Mutating a minibinder against nuclear transport factor 2

Target, nuclear transport factor 2 from Cyclophyllidea: MDAYFAAFPNDFDTLGEVFVKTYYEQLQLNRNNVDMALMTYEGTKIQGKQAIAKHFQGLCWTTIAVNVSTCDCQPVDNGYLVFVNGQLKVDNGEQALPFSEFFLLKKVGDRVVILHSMFRLHFHNF

Starting binder, 86 residues: SSTRVERSNAPGILTVAAYRGYLAVAAEDKDGTIEYFLFDLNVSDDTRVVGLKAFEKDGDYYVALALRNKKTGEVSYKTIKIEPEN

In silico complex, binder last:
């Protein structure tokens, strides 16, 4: 186990945070042409960049504001696991919708490929 | 909330985020696909990003960084080339 821990990058929480800030900046600008392999959105599996972009377009969000509340990151073989909790406002809405999103990232040189994303809104108002 | 995030006016670089010794970049390849980059700046734990600017030169994309050691006050500079896939 000591060799395994010694291979960890320094400050992997910071790596997760800077990635997440860039990712949600693009989402807030409604830029959906993202190099992502598989997304699960509210339980629905969406495979491939083109299908994912069409999925986001189908949500018909006119404005998007994201606030990140927590960002946890762990290294994996040649990549990172990132777990986000935050708040989402869409269509100039006043109501913040709590959400969680999980990323599996693969590092290829300096580039980071989003292999997986899993996204859930937290509906608890009944 | 201590992460520095900037939208870029340079073609091909969309967003730059920096915190401590790490840099993340969202860039657009020639097909319009958003690609993400993570860089370890290989600097000490006492180093902070105090300035950054995305720019284009001769068809290539760069991020220039100003870095300050918070213990010594020394300022240094790095330039990072961003290479989206063609």
């Amino acid at each position: 186990m000591d060799a395994y821990f010694a291979a960890f990058p320094n400050d992997f929480d910071t790596l997760g945070e800077v990635f997440v800030k860039t990712y949600y900046e693009q989402l807030q600008l409604n830029r959906n042409n993202v190099d992502m392999a598989l997304m699960t959105y509210e339980g629905t599996k969406i495979q491939g960049k083109q299908a994912i972009a069409k999925h986001f377009q189908g949500l018909c969000w006119t404005t998007i504001a994201v606030n990140v509340s927590t960002c946890d990151c762990q290294p994996v073989d040649n990549g990172y696991l990132v777990f986000v909790n935050g708040q989402l406002k869409v269509d100039n809405g006043e109501q913040a919708l709590p959400f969680s999103e999980f990323f599996l990232l693969k590092k290829v040189g300096d580039r980071v490929v989003i292999l997986h994303s899993m996204f859930r809104l937290h509906f608890h108002n009944f | 909330s201590s992460t520095r995030v900037e939208r870029s006016n340079a073609p091909g670089i969309l967003t730059v985020a920096a915190y401590r010794g790490y840099l993340a970049v969202a860039a657009e390849d020639k097909d319009g696909t958003i690609e993400y980059f993570l860089f370890d700046l290989n600097v000490s734990d006492d180093t902070r990003v105090v300035g950054l600017k995305a720019f284009e030169k001769d068809g290539d994309y760069y991020v220039a960084l100003a870095l300050r050691n918070k213990k010594t006050g020394e300022v240094s500079y790095k330039t990072i080339k961003i290479e989206p896939e063609n």

The site combines a helical face of the target, running from T14 to L29, with a strand around R111 and V112 and nearby loops. The binder lays a sheet across it, and the strand holding binder residues 34 to 38 makes backbone hydrogen bonds to target N33, D35, D110 and V112. All structures here are computed, and each effect on binding is a prediction from the modelled interface, not a measurement. Each design is compared with its parent, the best design up to that point.

1. R7H+T33Q. Binder R7 forms a salt bridge with target E25 and lies against L29, while binder T33 touches target D35 and hydrogen bonds to K49. The pair is predicted to weaken binding and is dropped. H7 keeps a hydrogen bond to E25 but no salt bridge, and Q33 only grazes the target. Either loss could be responsible.

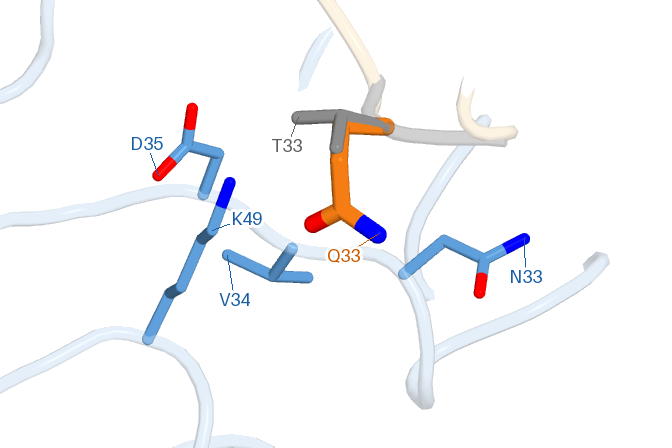
T33Q near target N33, D35 and K49, with the old side chain in gray, the new one in orange and target residues in blue. In every panel, a dashed line is a polar contact in that particular model; only those that persist from model to model count as bonds in the text.

2. I34M. Binder I34 rests against target Q26, R31, N33 and V34, and its backbone bonds to N33 and D35. The modelled interaction gets weaker, so isoleucine stays. M34 keeps the backbone bonds but loses the packing against N33, and binder Y36 and L38 each lose a contact. A flexible methionine may brace this strand less well than the branched isoleucine.

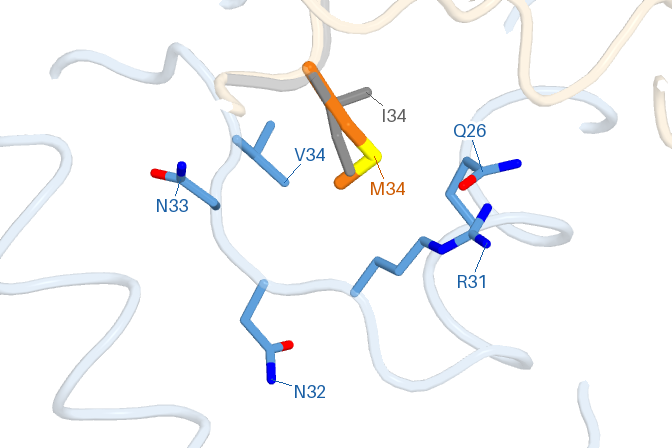
I34M with target Q26, R31, N33 and V34.

3. Y22L+F39M. Binder Y22 covers target D11, T14 and L15, and binder F39 leans on target D110. This design underperforms in silico and is set aside. M39 still meets D110, but L22 reaches only D11. Uncovering T14 and L15 is a plausible cost, although neither mutation is tested alone.

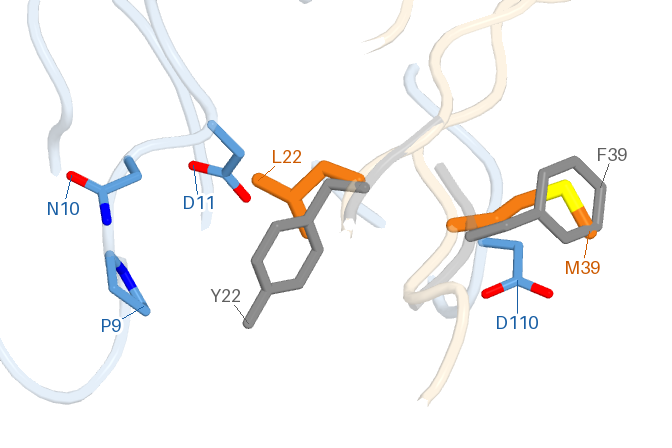
Y22L+F39M with target P9, N10, D11 and D110, the old binder laid onto the new pose.

4. Y36I. Binder Y36 sits among target F19, T22, Y23, Q26 and I114, with its backbone bonded to V112. The mutation is predicted to strengthen binding, and this design becomes the parent. I36 keeps F19, T22, Y23 and the backbone bond, and trades Q26 and I114 for packing against V112. A compact aliphatic side chain probably fits this largely hydrophobic pocket more easily than a phenol ring, enough to offset a few contacts lost elsewhere.

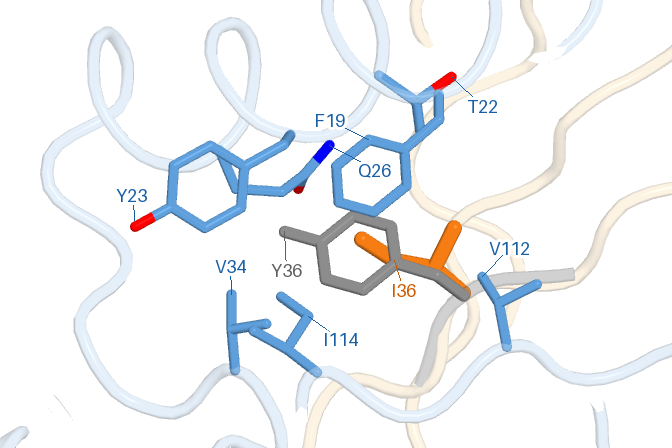
Y36I among target F19, T22, Y23, Q26, V112 and I114.

5. A17G+L38W. Binder A17 just brushes target V18 and T22, while binder L38 contacts target L15 and V112 and makes a backbone bond to D110. The design is expected to be a much weaker binder and is discarded. G17 has no steady contact, whereas W38 adds target V18 and K107, so lost contacts do little to explain the drop. Glycine may loosen its strand, or tryptophan may crowd the interface.

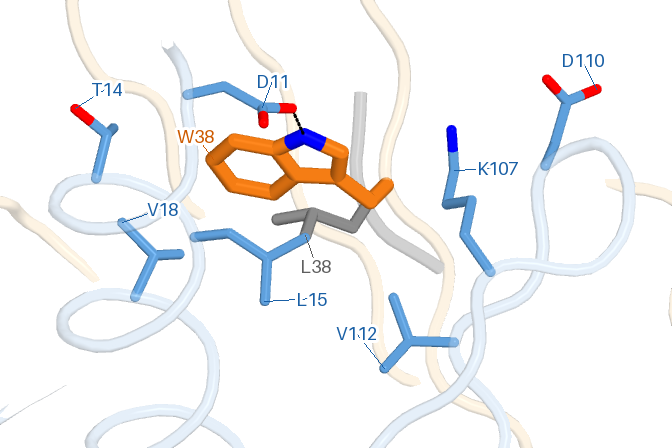
L38W with target L15, V18, K107, D110 and V112.

6. I34Q. In this parent, binder I34 touches target R31, N33 and V34. With glutamine it is predicted to bind worse, and the parent stands. Q34 preserves the backbone bonds and reaches Q26, but gives up R31. As with methionine, a longer side chain without branching near the backbone seems a poorer fit, despite some gains elsewhere.

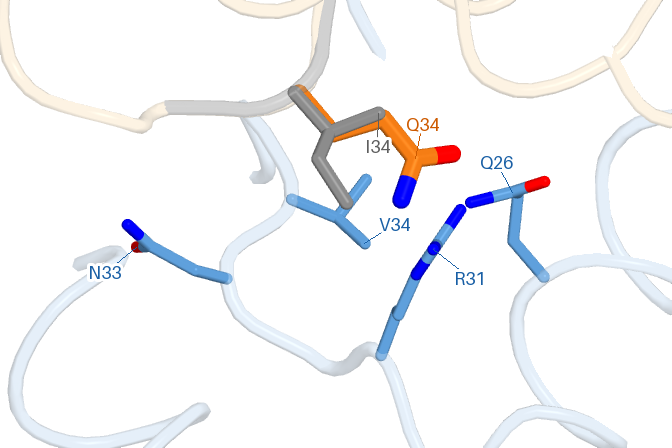
I34Q with target Q26, R31, N33 and V34.

7. I36E. Binder I36 fills the space between target F19, T22, Y23 and V112. The modelled interaction gets far weaker, and the mutation is rejected. The binder no longer settles into a reliable position, so its contacts cannot be read. The likely cause is the cost of burying a carboxylate among mostly nonpolar side chains.

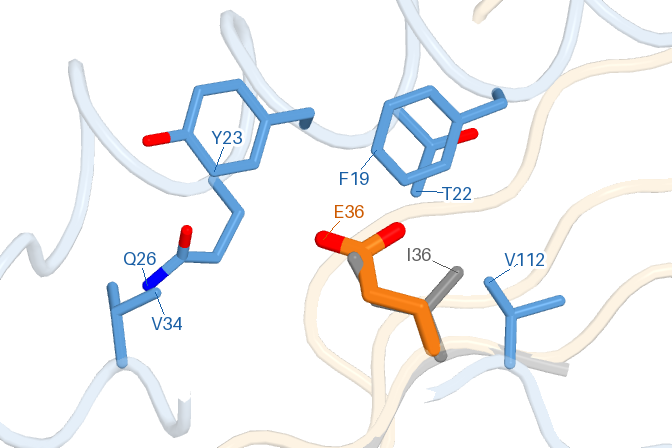
I36E with target F19, T22, Y23 and V112.

8. T15V. Binder T15 touches target E25 and hydrogen bonds to Q26. Valine outperforms it in silico and is carried forward alongside I36. V15 lies against T22, E25 and Q26. Elsewhere, binder R20 and E28 form salt bridges with target D11 and R31, and binder Y22 bonds to the backbone of target N10. Swapping a hydroxyl for a methyl preserves the shape, and packing against the carbon portions of these polar residues appears to be worth more than the hydrogen bond.

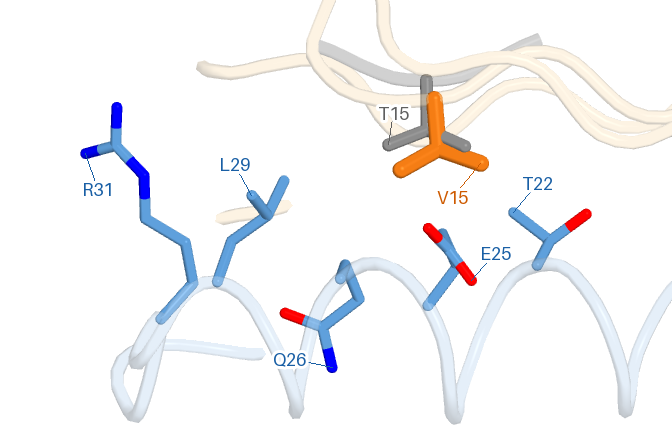
T15V beside target T22, E25 and Q26.

9. I36Y. This restores the starting residue, now with V15 present, where binder I36 contacts target F19, Y23 and V112. The design is predicted to bind much worse, so I36 remains. Y36 touches F19, T22 and V112, but the binder shifts and its T3 loses hold of target E17, V18 and K21. The ring may be too bulky to let the sheet seat well, in line with design 4.

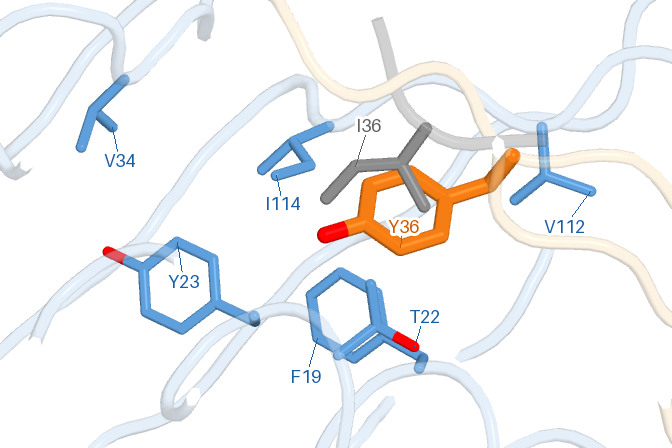
I36Y with target F19, T22, Y23 and V112.

10. L14N. Binder L14 rests on target R31. Predicted binding is essentially unchanged, and the parent is kept. N14 hydrogen bonds to target Q26 and touches L29, while the salt bridge from binder E28 to target R31 disappears. Gains and losses seem to cancel, suggesting that this position need not be hydrophobic.

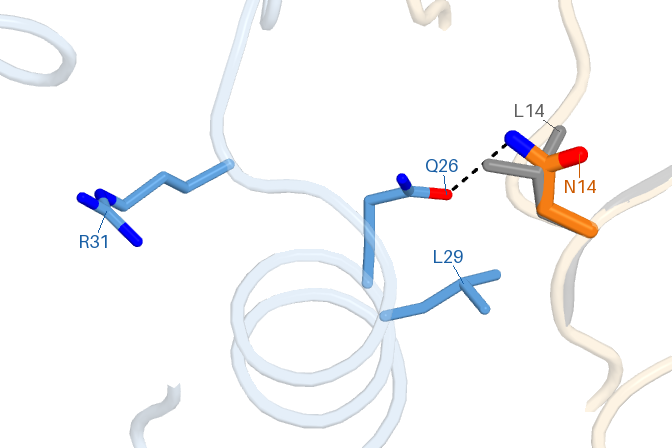
L14N near target Q26, L29 and R31.

11. L23Y. Binder L23 makes only glancing contact with target V18. The mutation is predicted to weaken binding and is not retained. Y23 is just as marginal at the interface, and small contacts come and go elsewhere, including the loss of binder I36 against target V112. The contacts offer no clear explanation.

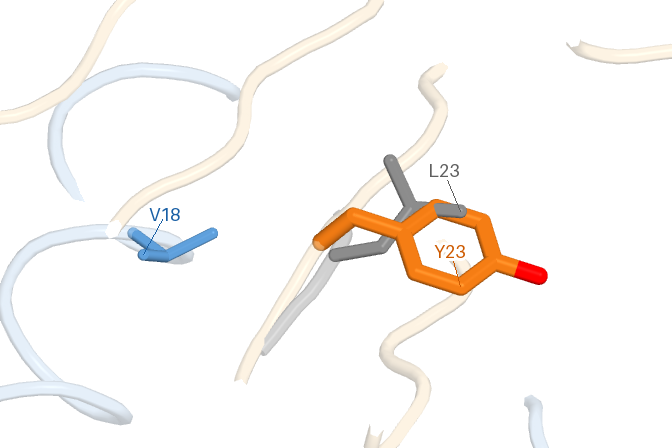
L23Y near target V18.

12. V5I+E28K. Binder V5 lies against target K21 and E25, and binder E28 pairs with target R31. The result is expected to be a weaker binder, and neither mutation is kept. I5 has the same partners as valine, while K28 loses the salt bridge and only skims target N30. Charge reversal near an arginine is the natural suspect, but design 10 loses that bridge without a net penalty, and I5 may contribute.

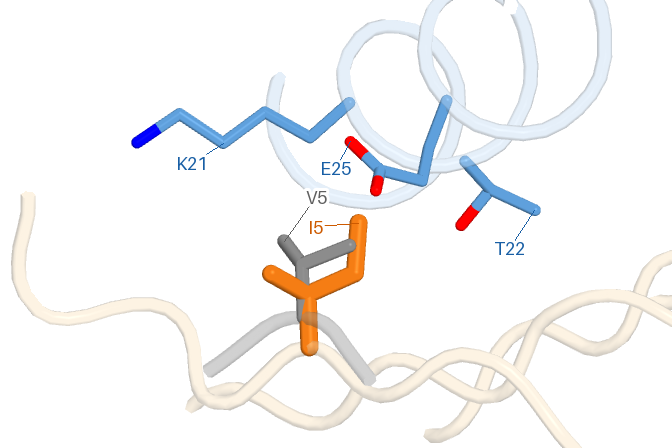
V5I beside target K21, T22 and E25.

13. F37Q+F39R. Binder F37 lies across target D110 and R111, and binder F39 also touches D110. Together the mutations are predicted to weaken binding sharply, and both are dropped. Q37 retains only R111, while R39 touches D110 but brings its positive charge close to R111. Binder S1 and T3 also lose hydrogen bonds to target E17. Repulsion and the loss of two flat aromatic surfaces could both matter.

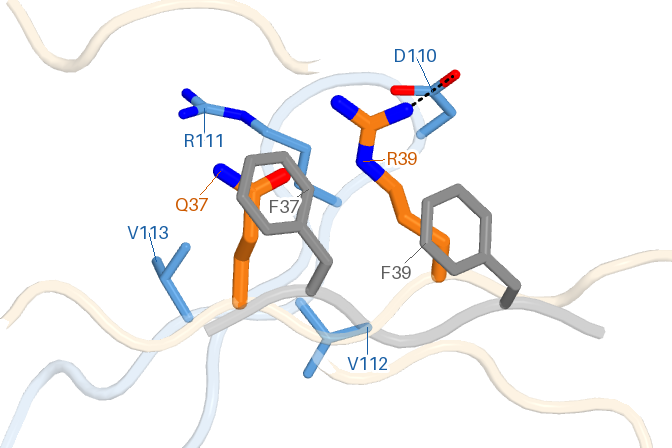
F37Q+F39R with target D110, R111, V112 and V113.

14. R7S. Binder R7 provides a salt bridge to target E25 and packing against L29. The serine design underperforms in silico, leaving the parent in place. S7 hydrogen bonds to E25 but no longer reaches L29. A short neutral side chain apparently cannot replace arginine's combination of charge and length.

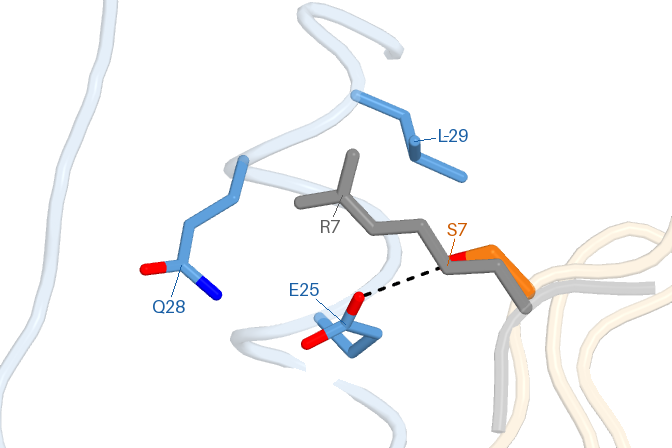
R7S near target E25, Q28 and L29.

15. R7F. An aromatic ring replaces the same binder arginine beside target E25 and L29. The modelled interaction gets weaker, and R7 stays. F7 contacts both residues but cannot form the salt bridge. This suggests that covering them is not enough without the positive charge.

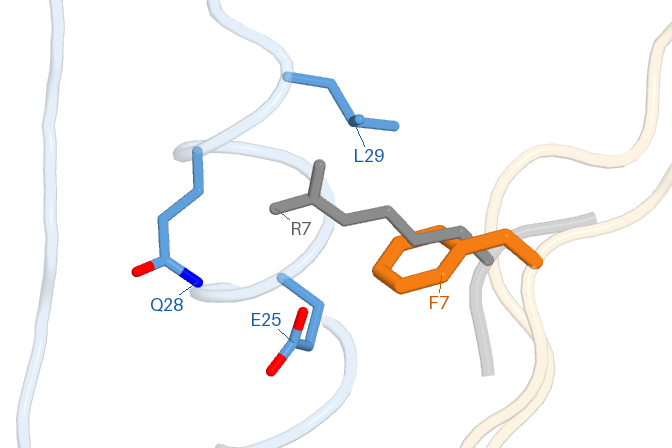
R7F near target E25, Q28 and L29.

16. L38F. Binder L38 touches target L15 and V112, with a backbone bond to D110. The design is predicted to bind about as well as the parent, which is retained. F38 keeps those contacts and adds V18 and K107, while binder R20 and Y22 lose polar links to target D11 and N10. There seems to be room for one ring, without net benefit. Whether the larger tryptophan or G17 causes the drop in design 5 remains open.

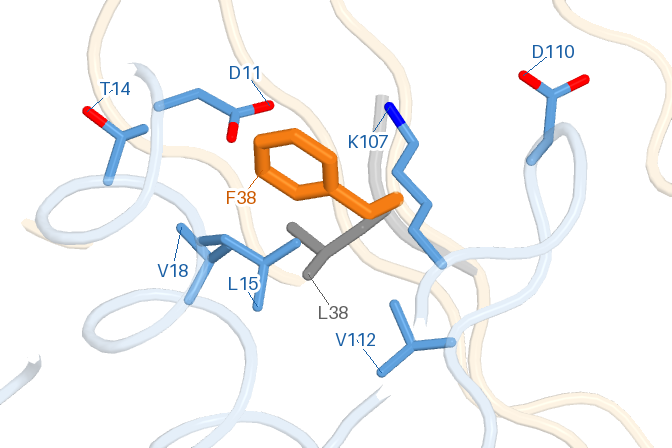
L38F with target L15, V18, K107, D110 and V112.

17. I34V+F37E. Binder I34 contacts target R31, N33 and V34, and binder F37 covers target D110 and R111. This design is expected to be a far weaker binder and is abandoned. The shortened side chain at binder position 34 gains Q26 but loses its packing against R31 and N33. E37 hardly meets the target and forms no salt bridge with R111. Both large drops involving F37 hint that its ring matters, but each includes a second mutation.

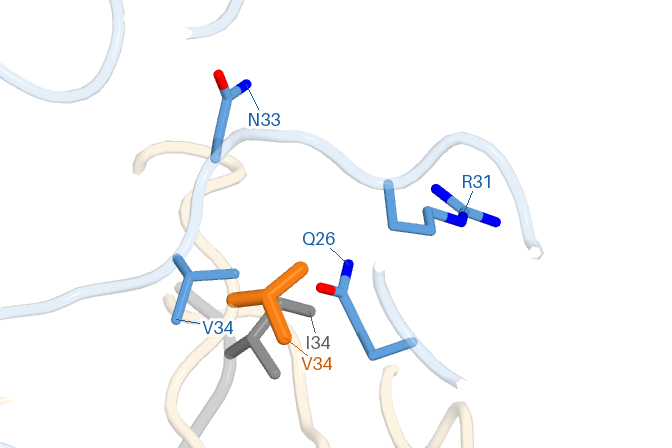
I34V with target Q26, R31, N33 and V34.

18. R7N. Asparagine takes the place of binder R7, the partner of target E25 and L29. It is predicted to bind worse and is not adopted. N7 touches L29 alone. Every replacement tried here loses the salt bridge to E25, which is the simplest shared explanation.

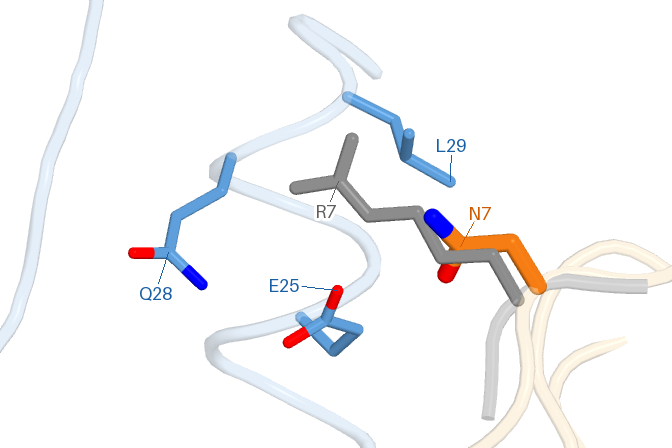
R7N near target E25, Q28 and L29.

19. T3V+I36L. Binder T3 hydrogen bonds to target E17 and touches V18 and K21, while binder I36 contacts target F19, Y23 and V112. The modelled interaction gets stronger, and both mutations are kept. V3 trades the hydrogen bond for packing against E17 and retains V18 and K21. L36 keeps F19 and the backbone bond to V112, with its side chain now meeting V34 and I114 instead of Y23 and V112. Binder L38 also reaches target Y80. Better nonpolar fit is plausible at either position, and the credit cannot be divided.

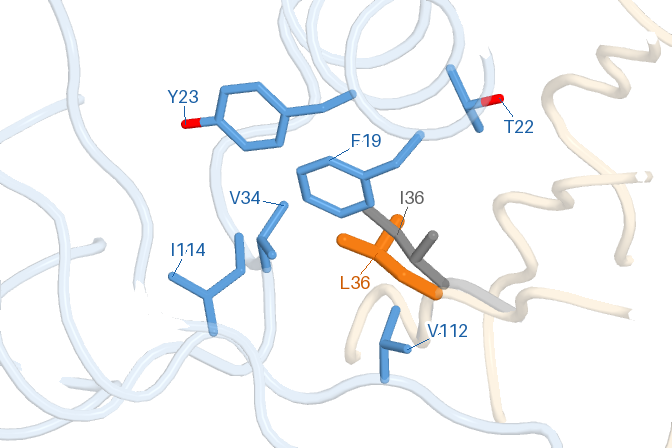
I36L among target F19, Y23, V34, V112 and I114.

Design 19 is the best overall. It differs from the start by T3V+T15V+Y36L and is predicted to bind far better, with a confidently modelled interface.

Final binder: SSVRVERSNAPGILVVAAYRGYLAVAAEDKDGTIELFLFDLNVSDDTRVVGLKAFEKDGDYYVALALRNKKTGEVSYKTIKIEPEN

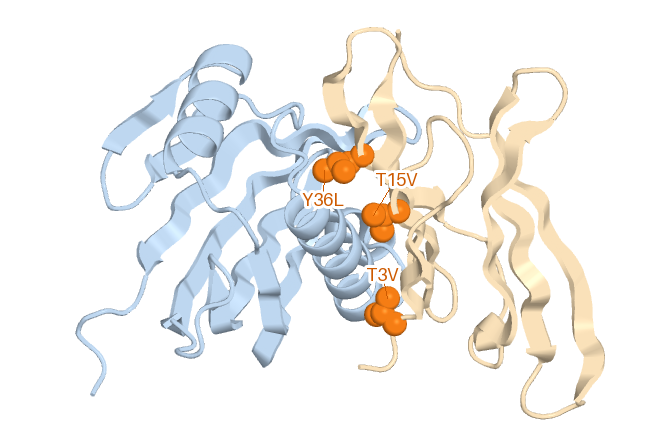
The final complex, with the target in pale blue, the binder in pale orange and side chains that differ from the start as orange spheres.

The predictions favor a binder strand that makes backbone bonds to target N33, D35, D110 and V112 and places a medium aliphatic side chain against target F19. That is binder position 36, where isoleucine or leucine appears in the best designs, tyrosine is disfavored and glutamate is strongly so. Binder position 34 prefers isoleucine to methionine or glutamine, and position 38 accepts leucine or phenylalanine against target L15 and V112.

Along the target helix, the models favor valine at binder position 15 over T22, E25 and Q26, and arginine at position 7 to pair with E25. Valine at position 3 is supported only together with L36. Position 14 tolerates asparagine, while tyrosine at 23 is disfavored. On the less certain evidence of paired mutations, the predictions also favor keeping binder Y22, T33, F37 and F39, and avoiding positive charge near target R31 and R111 or the combination of glycine at 17 with tryptophan at 38.